The target is a DUF86 domain-containing protein from Herbaspirillum: MLNSHAQDIASRYMLIVTRLAEMAGANLIVGDLVRAATRNCLVAMHAAGAECAEIRRWVGGLIGEHISSSAIPNARAMDTWVNARNHMEFLLFIEEHDELAGRAGFNAQRAKTFH

The starting design is a helical minibinder of 92 residues: SKDEAYEEILKLALKAFSEKEGFTKKQKKLIRKEVKKGYKKAKKAKTMKELEKLLDKYEKEMKKKYPDPQFAGIIAAIKVIVALIVLMGDLL

Structure prediction before any mutation:
């Protein structure tokens, strides 16, 4: 269902968040990096042809599985993964509502001229 | 663009390290210079395994160039920042 290009992007994203969680565990403040990485992941997966539902299931599943099955060493590392998932859901919600709001005559044209 | 992504990621990563390490303005300038050099080498990697090898090689080069133990934290930060820029920049 999710194409291999999008799967590779999601895998790279998981490695990035793993490093950010390690940094958070070492007391670095990484919230802005988490948000930037998450946004870039979703933009790239969407450009690769993944739909929001596919992204939510695949990436959300990977994060959930990691949280459940891994020994995450401290609260800050755990918070990093939770924040990544929460930000992903937030961005997907916005994108889904932009698609629904893409009504003729006003918002669709603005969305297309993003650049 | 990749140039805009580079600068955004560099600024965010440097901020995170500086808040913990307290890097001086001179140290930040050194980090920016070495990150640029490391990125040029590391961006050639086509696989994660190749990226790790390139980063380790560059780290060894930096340890030779800056052998004083006071640079260990700076070298570690540079390595992590280069890795983040390559990984996050490839996301676009």
């Amino acid at each position: 269902m999710l194409n291999s290009h999008a799967q590779d992007i999601a895998s790279r994203y998981m490695l990035i968040v793993t490093r950010l969680a390690e940094m958070a565990g070492a007391n670095l403040i990484v919230g802005d990096l988490v948000r930037a990485a998450t946004r870039n992941c979703l933009v790239a997966m969407h450009a690769a042809g993944a739909e929001c539902a596919e992204i939510r299931r695949w990436v959300g599943g990977l994060i959930g599985e990691h949280i459940s099955s891994s020994a995450i060493p401290n609260a800050r590392a755990m918070d990093t993964w939770v924040n990544a998932r929460n930000h992903m859901e937030f961005l997907l919600f916005i994108e889904e509502h932009d698609e629904l709001a893409g009504r003729a005559g006003f918002n669709a044209q603005r969305a297309k001229t993003f650049h | 663009s990749k140039d805009e992504a580079y600068e955004e990621i560099l600024k965010l990563a440097l901020k995170a390290f500086s808040e913990k390490e307290g890097f001086t303005k001179k140290q930040k300038k050194l980090i920016r210079k070495e990150v640029k050099k490391g990125y040029k080498k590391a961006k050639k990697a086509k696989t994660m395994k190749e990226l790790e090898k390139l980063l380790d090689k560059y780290e060894k080069e930096m340890k030779k160039k800056y052998p004083d133990p006071q640079f260990a934290g700076i070298i570690a930060a540079i390595k992590v920042i280069v890795a983040l820029i390559v990984l996050m920049g490839d996301l676009l």

The site is largely helical. It offers the nonpolar target residues I16, L20, M23, L33, A36 and A37, with L28 and I29 on a loop, alongside the charged or polar R12, R19, D32, R39 and N40. All structures and binding outcomes here come from computation, and none has been measured.

At the start, the binder's first helix rests L12 against target D32 and L33, and F17 against target M23 and L28. Its fourth helix lays V80, L84, L87 and M88 across the nonpolar surface, and L91 follows on the terminal loop. Binder K15, E52 and D90 form salt bridges with target D32, R19 and R12, respectively. Each step alters the working design, meaning the best design so far.

## Step 1: Reversing a charge

What does E19K, in the binder's first helix, do? It comes out about level in the prediction, and E19 stays. The glutamate only grazes target I29, and the lysine has no lasting partner, which suggests that charge matters little here.

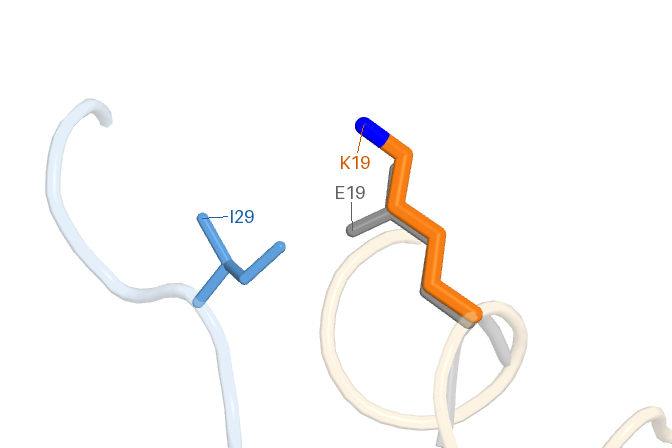
E19K is shown beside target I29, with the old side chain in gray, the new one in orange and the target in blue. Only one of the repeated predictions is pictured each time, with dashes for its possible hydrogen bonds; the text goes by what most predictions agree on, which may be fewer bonds.

## Step 2: First helix and tail

How do E8A, K20V, L91A and L92Y fare together? The variant comes out far behind in the prediction, with no reliable placement on the target. Beforehand, binder E8 and L92 make only glancing contacts, K20 leans on target L28, and L91 nestles among target R12, I16, N40 and C41. Alanine would fill much less of that space, a plausible cost, but the four replacements cannot be judged separately.

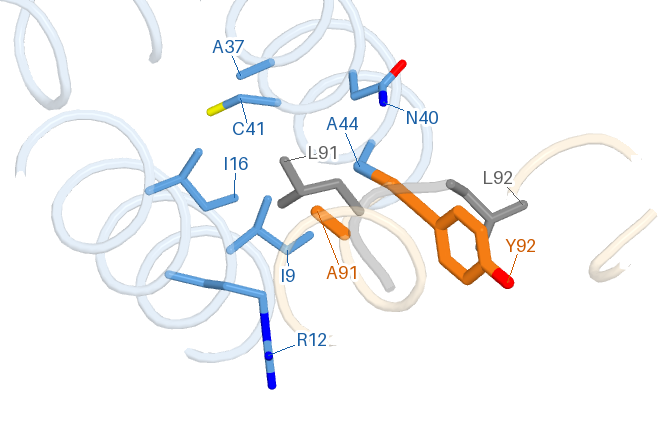
L91A and L92Y appear with target residues including R12, I16, N40 and C41.

## Step 3: An acid in the fourth helix

Does A77E make a difference to the binder? Yes, it comes out ahead in the prediction and enters the working design. Neither alanine nor glutamate holds a steady contact with the target, so the changes lie elsewhere. Binder E8 gains a salt bridge to target R39, and M88 a backbone hydrogen bond to target N40. Binder D90 trades its packing and salt bridge with target R12 for a backbone hydrogen bond, while F17 loses target M23. The benefit seems to be indirect.

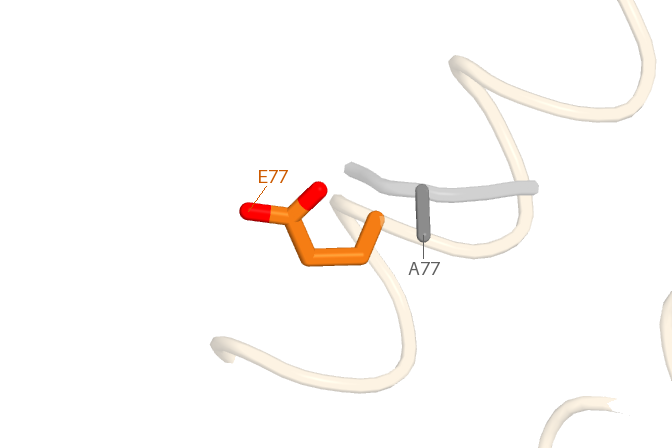
A77E is shown with no target residue near enough to draw.

## Step 4: An amide at position 5

What about A5N, early in the binder's first helix? The prediction puts it far behind, and it is dropped. The alanine has no regular target partner, yet the asparagine variant cannot be placed with confidence. The contacts do not explain the loss.

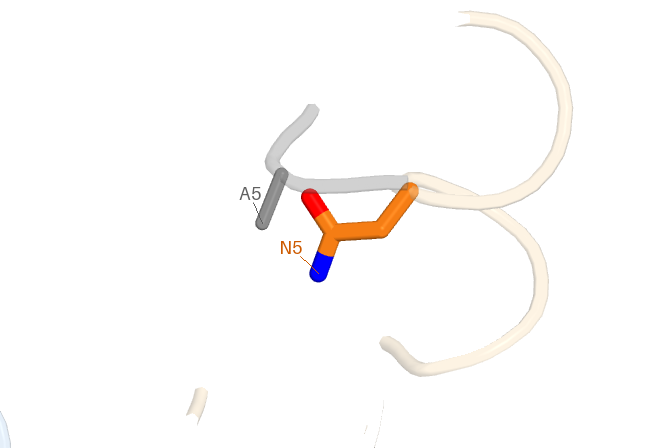
A5N is shown without any target residue in drawing range.

## Step 5: A ring in the tail

How does the binder's terminal loop respond to L91Y? This variant comes out far behind in the prediction, so leucine remains. Its fit against target R12, I16, N40 and C41 gives way to an uncertain binding arrangement. Tyrosine is longer, flatter and tipped with a hydroxyl, and may be a poor match for a space that takes a branched hydrocarbon.

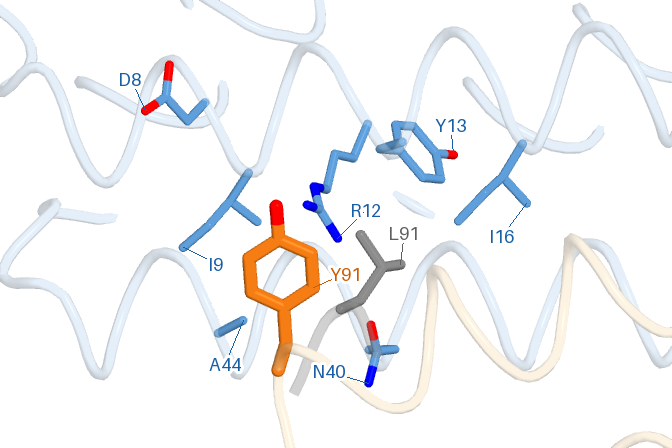
L91Y is drawn among target residues including R12, Y13, I16 and N40.

## Step 6: Moving a branch

Where does L12I, in the first helix, leave the binder? It comes out ahead in the prediction, and isoleucine is carried forward. Both isomers lie against target D32 and L33. Branching closer to the backbone may fit that surface more snugly while keeping it covered with hydrocarbon, though the unchanged partners cannot establish this.

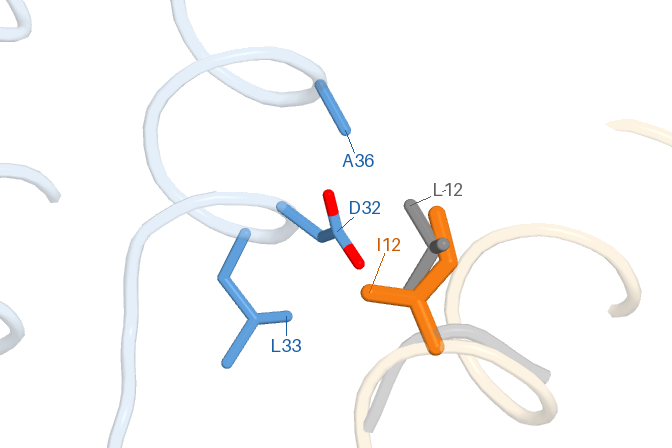
L12I is shown with target D32, L33 and A36.

## Step 7: Four related side chains

What happens when the binder takes E19D, L84F, L91M and L92I at once? The set lands far behind in the prediction and is discarded, having no dependable pose. Binder E19 merely brushes target I29, but the leucines are well engaged: L84 with target L20, M23 and L33, L91 in its usual niche, and L92 with target N40, V43 and A44. All three positions stay nonpolar, so shape may be the problem, although no single replacement can be blamed.

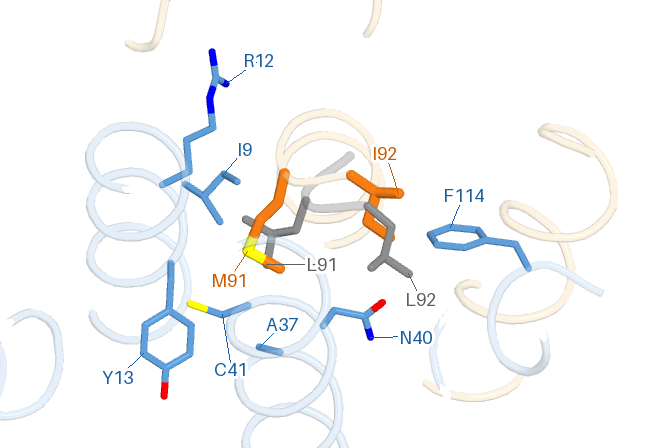
L91M and L92I appear with target residues including R12, Y13, N40 and C41.

## Step 8: An amide in the tail

And if the binder's only replacement is L91Q? It comes out far behind in the prediction and is not kept. Leucine's packing with target R12, I16, N40 and C41 is again exchanged for an unresolved placement. Glutamine's amide is costly to bury without hydrogen-bond partners. Since the alanine, tyrosine and methionine variants also trail, this pose may need both leucine's shape and its nonpolar character.

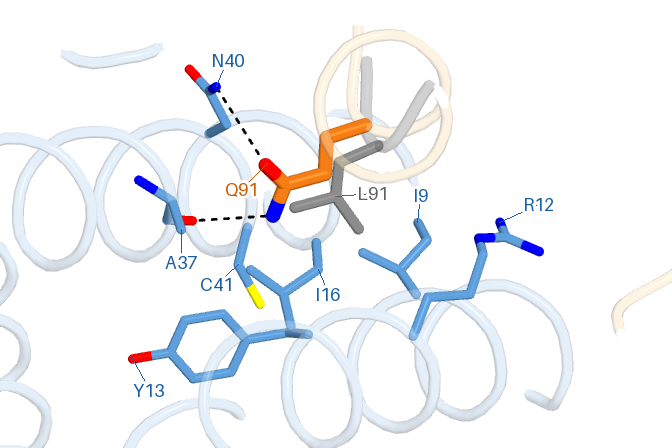
L91Q is drawn with nearby target residues, among them R12, I16, N40 and C41.

## Step 9: Near the amino terminus

Does K2M, at the start of the binder's first helix, matter? It does, falling far behind in the prediction, and lysine stays. K2 has no persistent target contact, yet with methionine the complex becomes uncertain. Losing a surface charge could affect the binder itself, but the contacts offer no explanation.

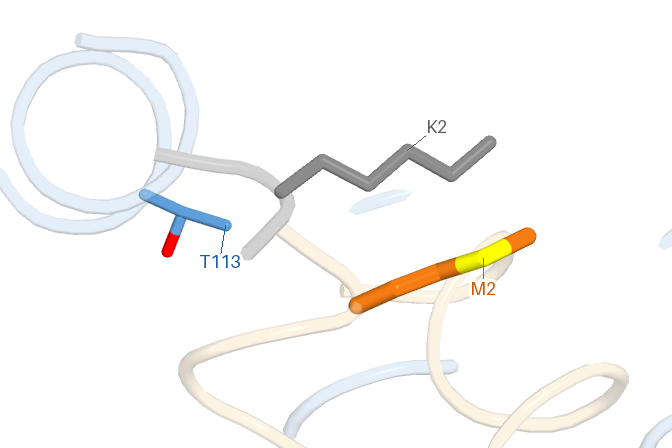
K2M is shown near target T113, with the variant laid onto the earlier design's pose.

## Step 10: A hydroxyl at position 9

What follows from I9T in the binder's first helix? The design comes out far behind in the prediction and is set aside. Isoleucine lightly touches target N40, whereas threonine lightly touches target L33. Such faint contacts hardly account for so large a drop. Perhaps the smaller, more polar side chain gives the helix less support.

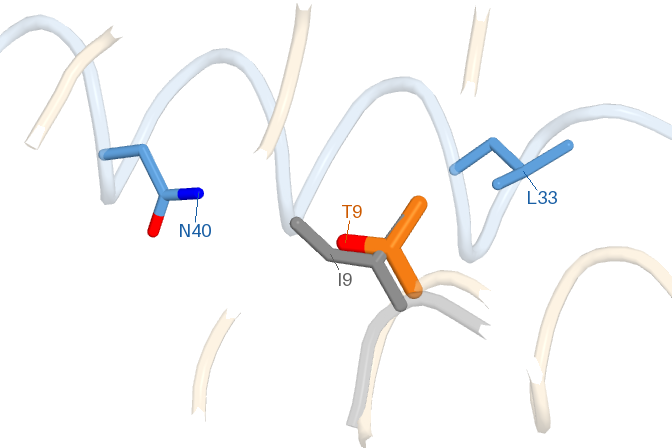
I9T appears with target L33 and N40.

## Step 11: Along the first helix

How does the binder do with E4V, K15F, A16G and F17Y? It finishes far behind in the prediction, without a trustworthy pose, and none is kept. In the working design, E4 has no steady partner, K15 skims target D32, A16 skims target L28, I29 and L33, and F17 rests on target L28. Glycine could loosen the helix, or tyrosine could bring a hydroxyl to a nonpolar patch, but this step isolates neither effect.

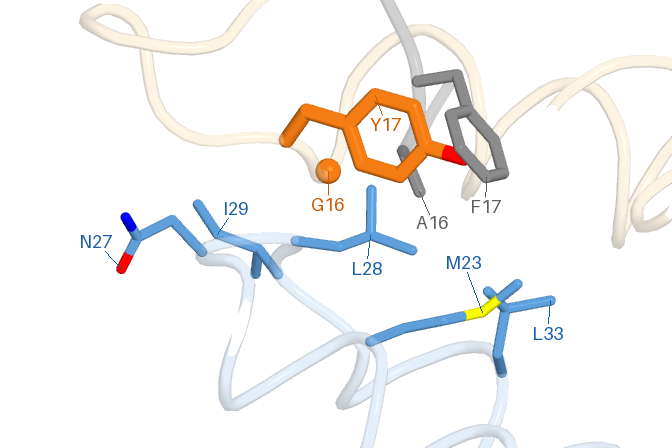
F17Y and A16G, laid onto the earlier design's pose, are shown with target M23, N27, L28, I29 and L33.

## Step 12: A base in the fourth helix

What does V80R do for the binder? It comes out ahead in the prediction and joins the working design. Arginine lies against target M23 just as valine does, and binder L87 gains contact with target R19. The hydrocarbon stem of arginine can plausibly cover the methionine while its charged tip reaches water.

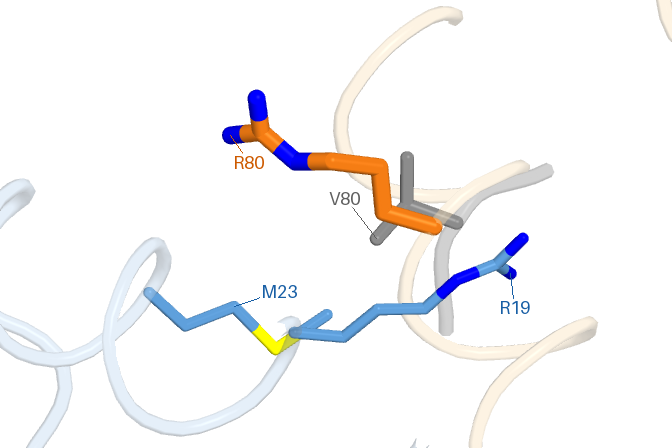
V80R is shown beside target R19 and M23.

## Step 13: A loop position

Is the binder sensitive to A45V, in the loop before its third helix? Very much so: the variant comes out far behind in the prediction, and alanine is retained. A45 makes no stable target contact, and with valine the binder has no convincing placement. The branched side chain might strain the loop, but nothing at the interface explains the result.

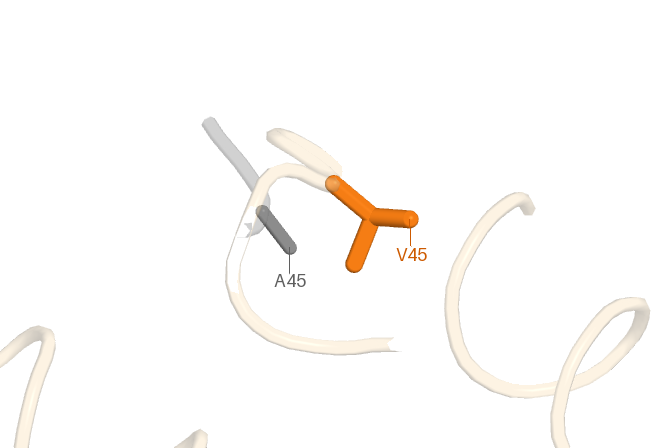
A45V is pictured with no target residue close enough to include.

## Step 14: Position 5 revisited

With I12 and R80 now in the binder, how does A5N fare? Once more it comes out far behind in the prediction and is left out. Alanine now just reaches target F114, while asparagine finds no consistent partner. That small loss is a thin explanation for a large setback.

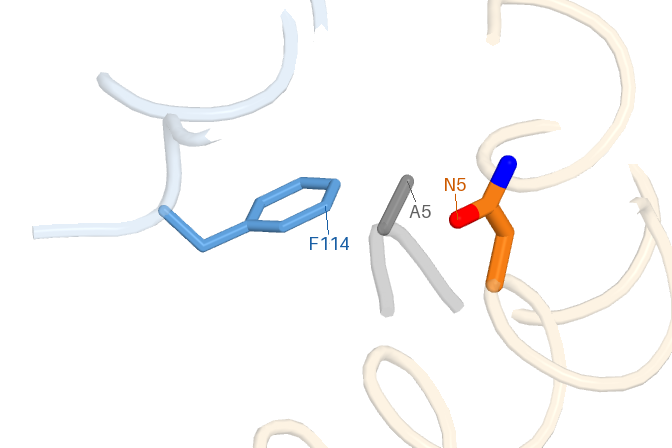
A5N is drawn with target F114.

## Step 15: Helices and loops together

What if A5N comes with L30I in the binder's second helix and F23L and P67K in its loops? This combination comes out ahead in the prediction and becomes the working design. Where alanine only grazes target F114, N5 hydrogen-bonds to target N40, a natural pairing of two amides. The other three positions have no steady target contact before or after.

The pose also shifts. Binder A16, K20 and M48 gain contacts with target L28, N27 and R12, respectively, while R80 leaves target M23 and L84 leaves target L20 and M23. Since A5N alone trails twice, one or more of its companions presumably lets the binder sit where the amide is useful.

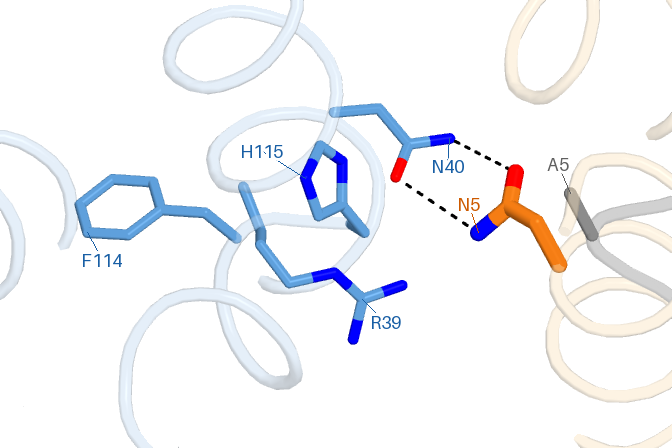
A5N appears with target R39, N40, F114 and H115.

## Step 16: Removing a charge from the tail

What is the effect of D90T in the binder's terminal loop? The two designs come out roughly even in the prediction, so D90 stays. By now the aspartate has no lasting target contact, and threonine only brushes target R12. Neither seems to contribute much in this pose.

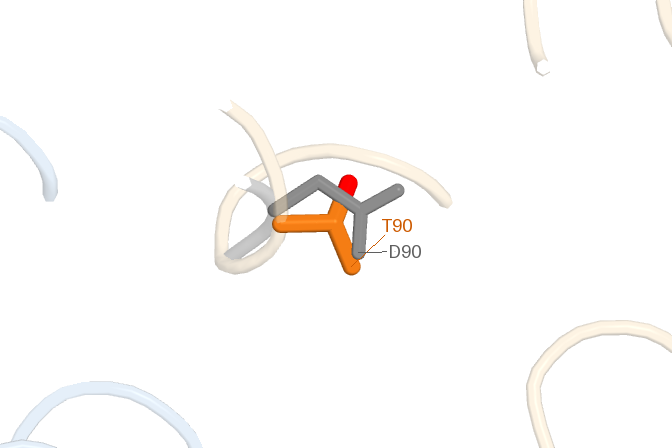
D90T is shown with no target residue close enough to draw.

## Step 17: Two helices at once

How do E8D and F17M in the binder's first helix combine with I81M and L87I in its fourth? They come out far behind in the prediction, leave the pose in doubt and are dropped. Beforehand, E8 pairs with target R39, F17 meets target L28, and I81 covers target L20 and M23, while L87 has no steady partner. A shorter acid may fail to reach the arginine, and flexible methionines may fit less firmly, but their shares of the loss are unknown.

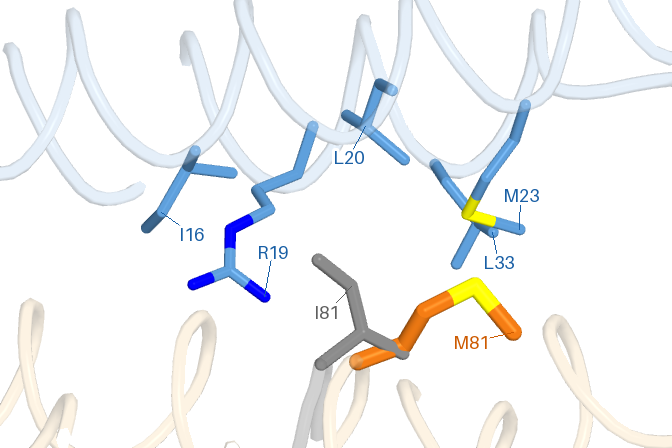
I81M is drawn with target I16, R19, L20, M23 and L33.

## Step 18: Old residues and new

Suppose the binder reverts through I12L and E77A while adding Y58H and L92V: what then? The prediction places it far behind, and the working design stands. Position 12 keeps target D32 and L33, but alanine loses the contact that E77 now makes with target M23. Position 58, in the third helix, stays off the interface, and position 92 moves its light touch from target R12 to N40.

The pose shifts, giving up the three packing contacts gained in step 15. Instead, binder K15 forms a salt bridge with target D32, F17 meets target M23, and M48 meets target L15. Undoing two earlier gains probably contributes, though the other replacements may too.

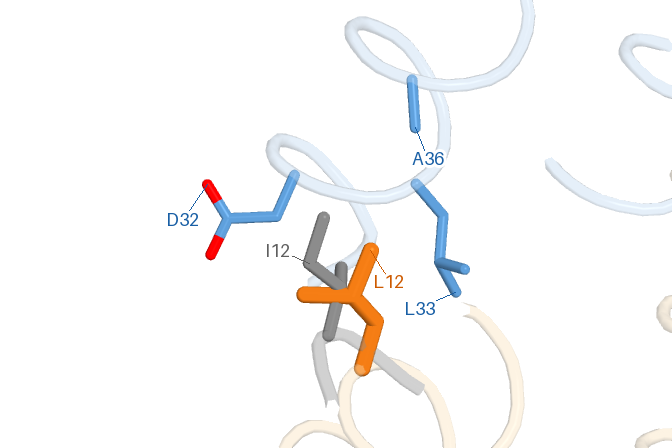
I12L is shown with target D32, L33 and A36.

## Step 19: A longer amide

Does N5Q change the binder's standing? Hardly: it comes out about level in the prediction, and N5 is kept. Both amides hydrogen-bond to target N40. Binder I9, R80 and I85 gain packing with target A36, R19 and L33, respectively, while E8 loses its salt bridge to target R39, so the changes may offset one another.

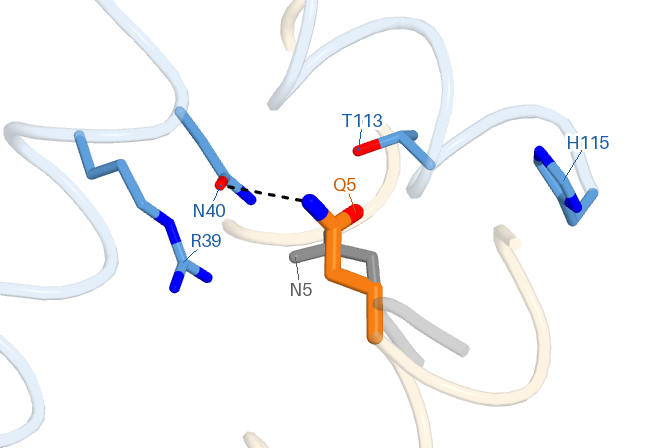
N5Q appears with target R39, N40, T113 and H115.

## What the target asks of a binder

The best design is that of step 15, which comes out far ahead of the start in the prediction. It carries A5N, L12I, F23L, L30I, P67K, A77E and V80R, and reads: SKDENYEEILKIALKAFSEKEGLTKKQKKIIRKEVKKGYKKAKKAKTMKELEKLLDKYEKEMKKKYKDPQFAGIIAEIKRIVALIVLMGDLL

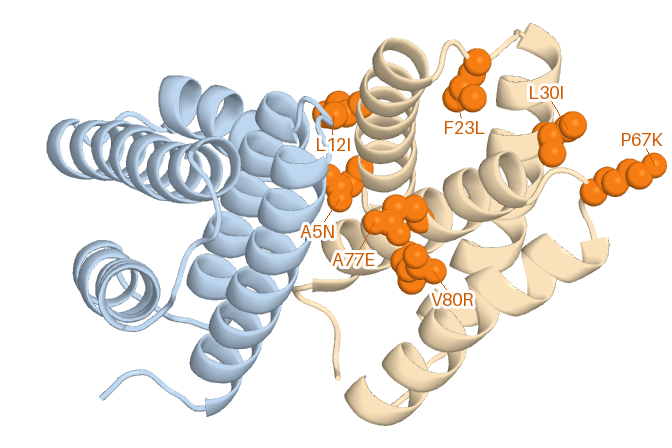
The final complex shows the target in pale blue and the binder in pale orange, with side chains that differ from the start as orange spheres.

The predictions favor a nonpolar face on the binder's fourth helix. I81 covers target L20 and M23, L84 and I85 meet target I16, and M88 reaches among target I9, Y13, I16, A37, N40 and C41. Long charged side chains are accepted alongside: E77 rests on target M23, although R80 ends up near the like charge of target R19, a possible liability.

On the first helix, the predictions favor isoleucine at 12 against target D32 and L33, with A16, F17 and K20 gathered around target L28 and the lysine also hydrogen-bonding to the backbone of target A26. Glutamate at 8 pairs with target R39. Either amide at 5 can bond to target N40, but this is seen only in the company of L23, I30 and K67.

The predictions discourage tyrosine or glutamine at binder position 91, at least in the earlier pose, before M88 takes over much of that leucine's site. They also disfavor I9T, A5N alone, and the tested combinations that reshape several packing residues at once. Even K2M and A45V, at positions with no steady target contact, come out far behind, so a residue outside the modelled interface cannot be assumed free to change.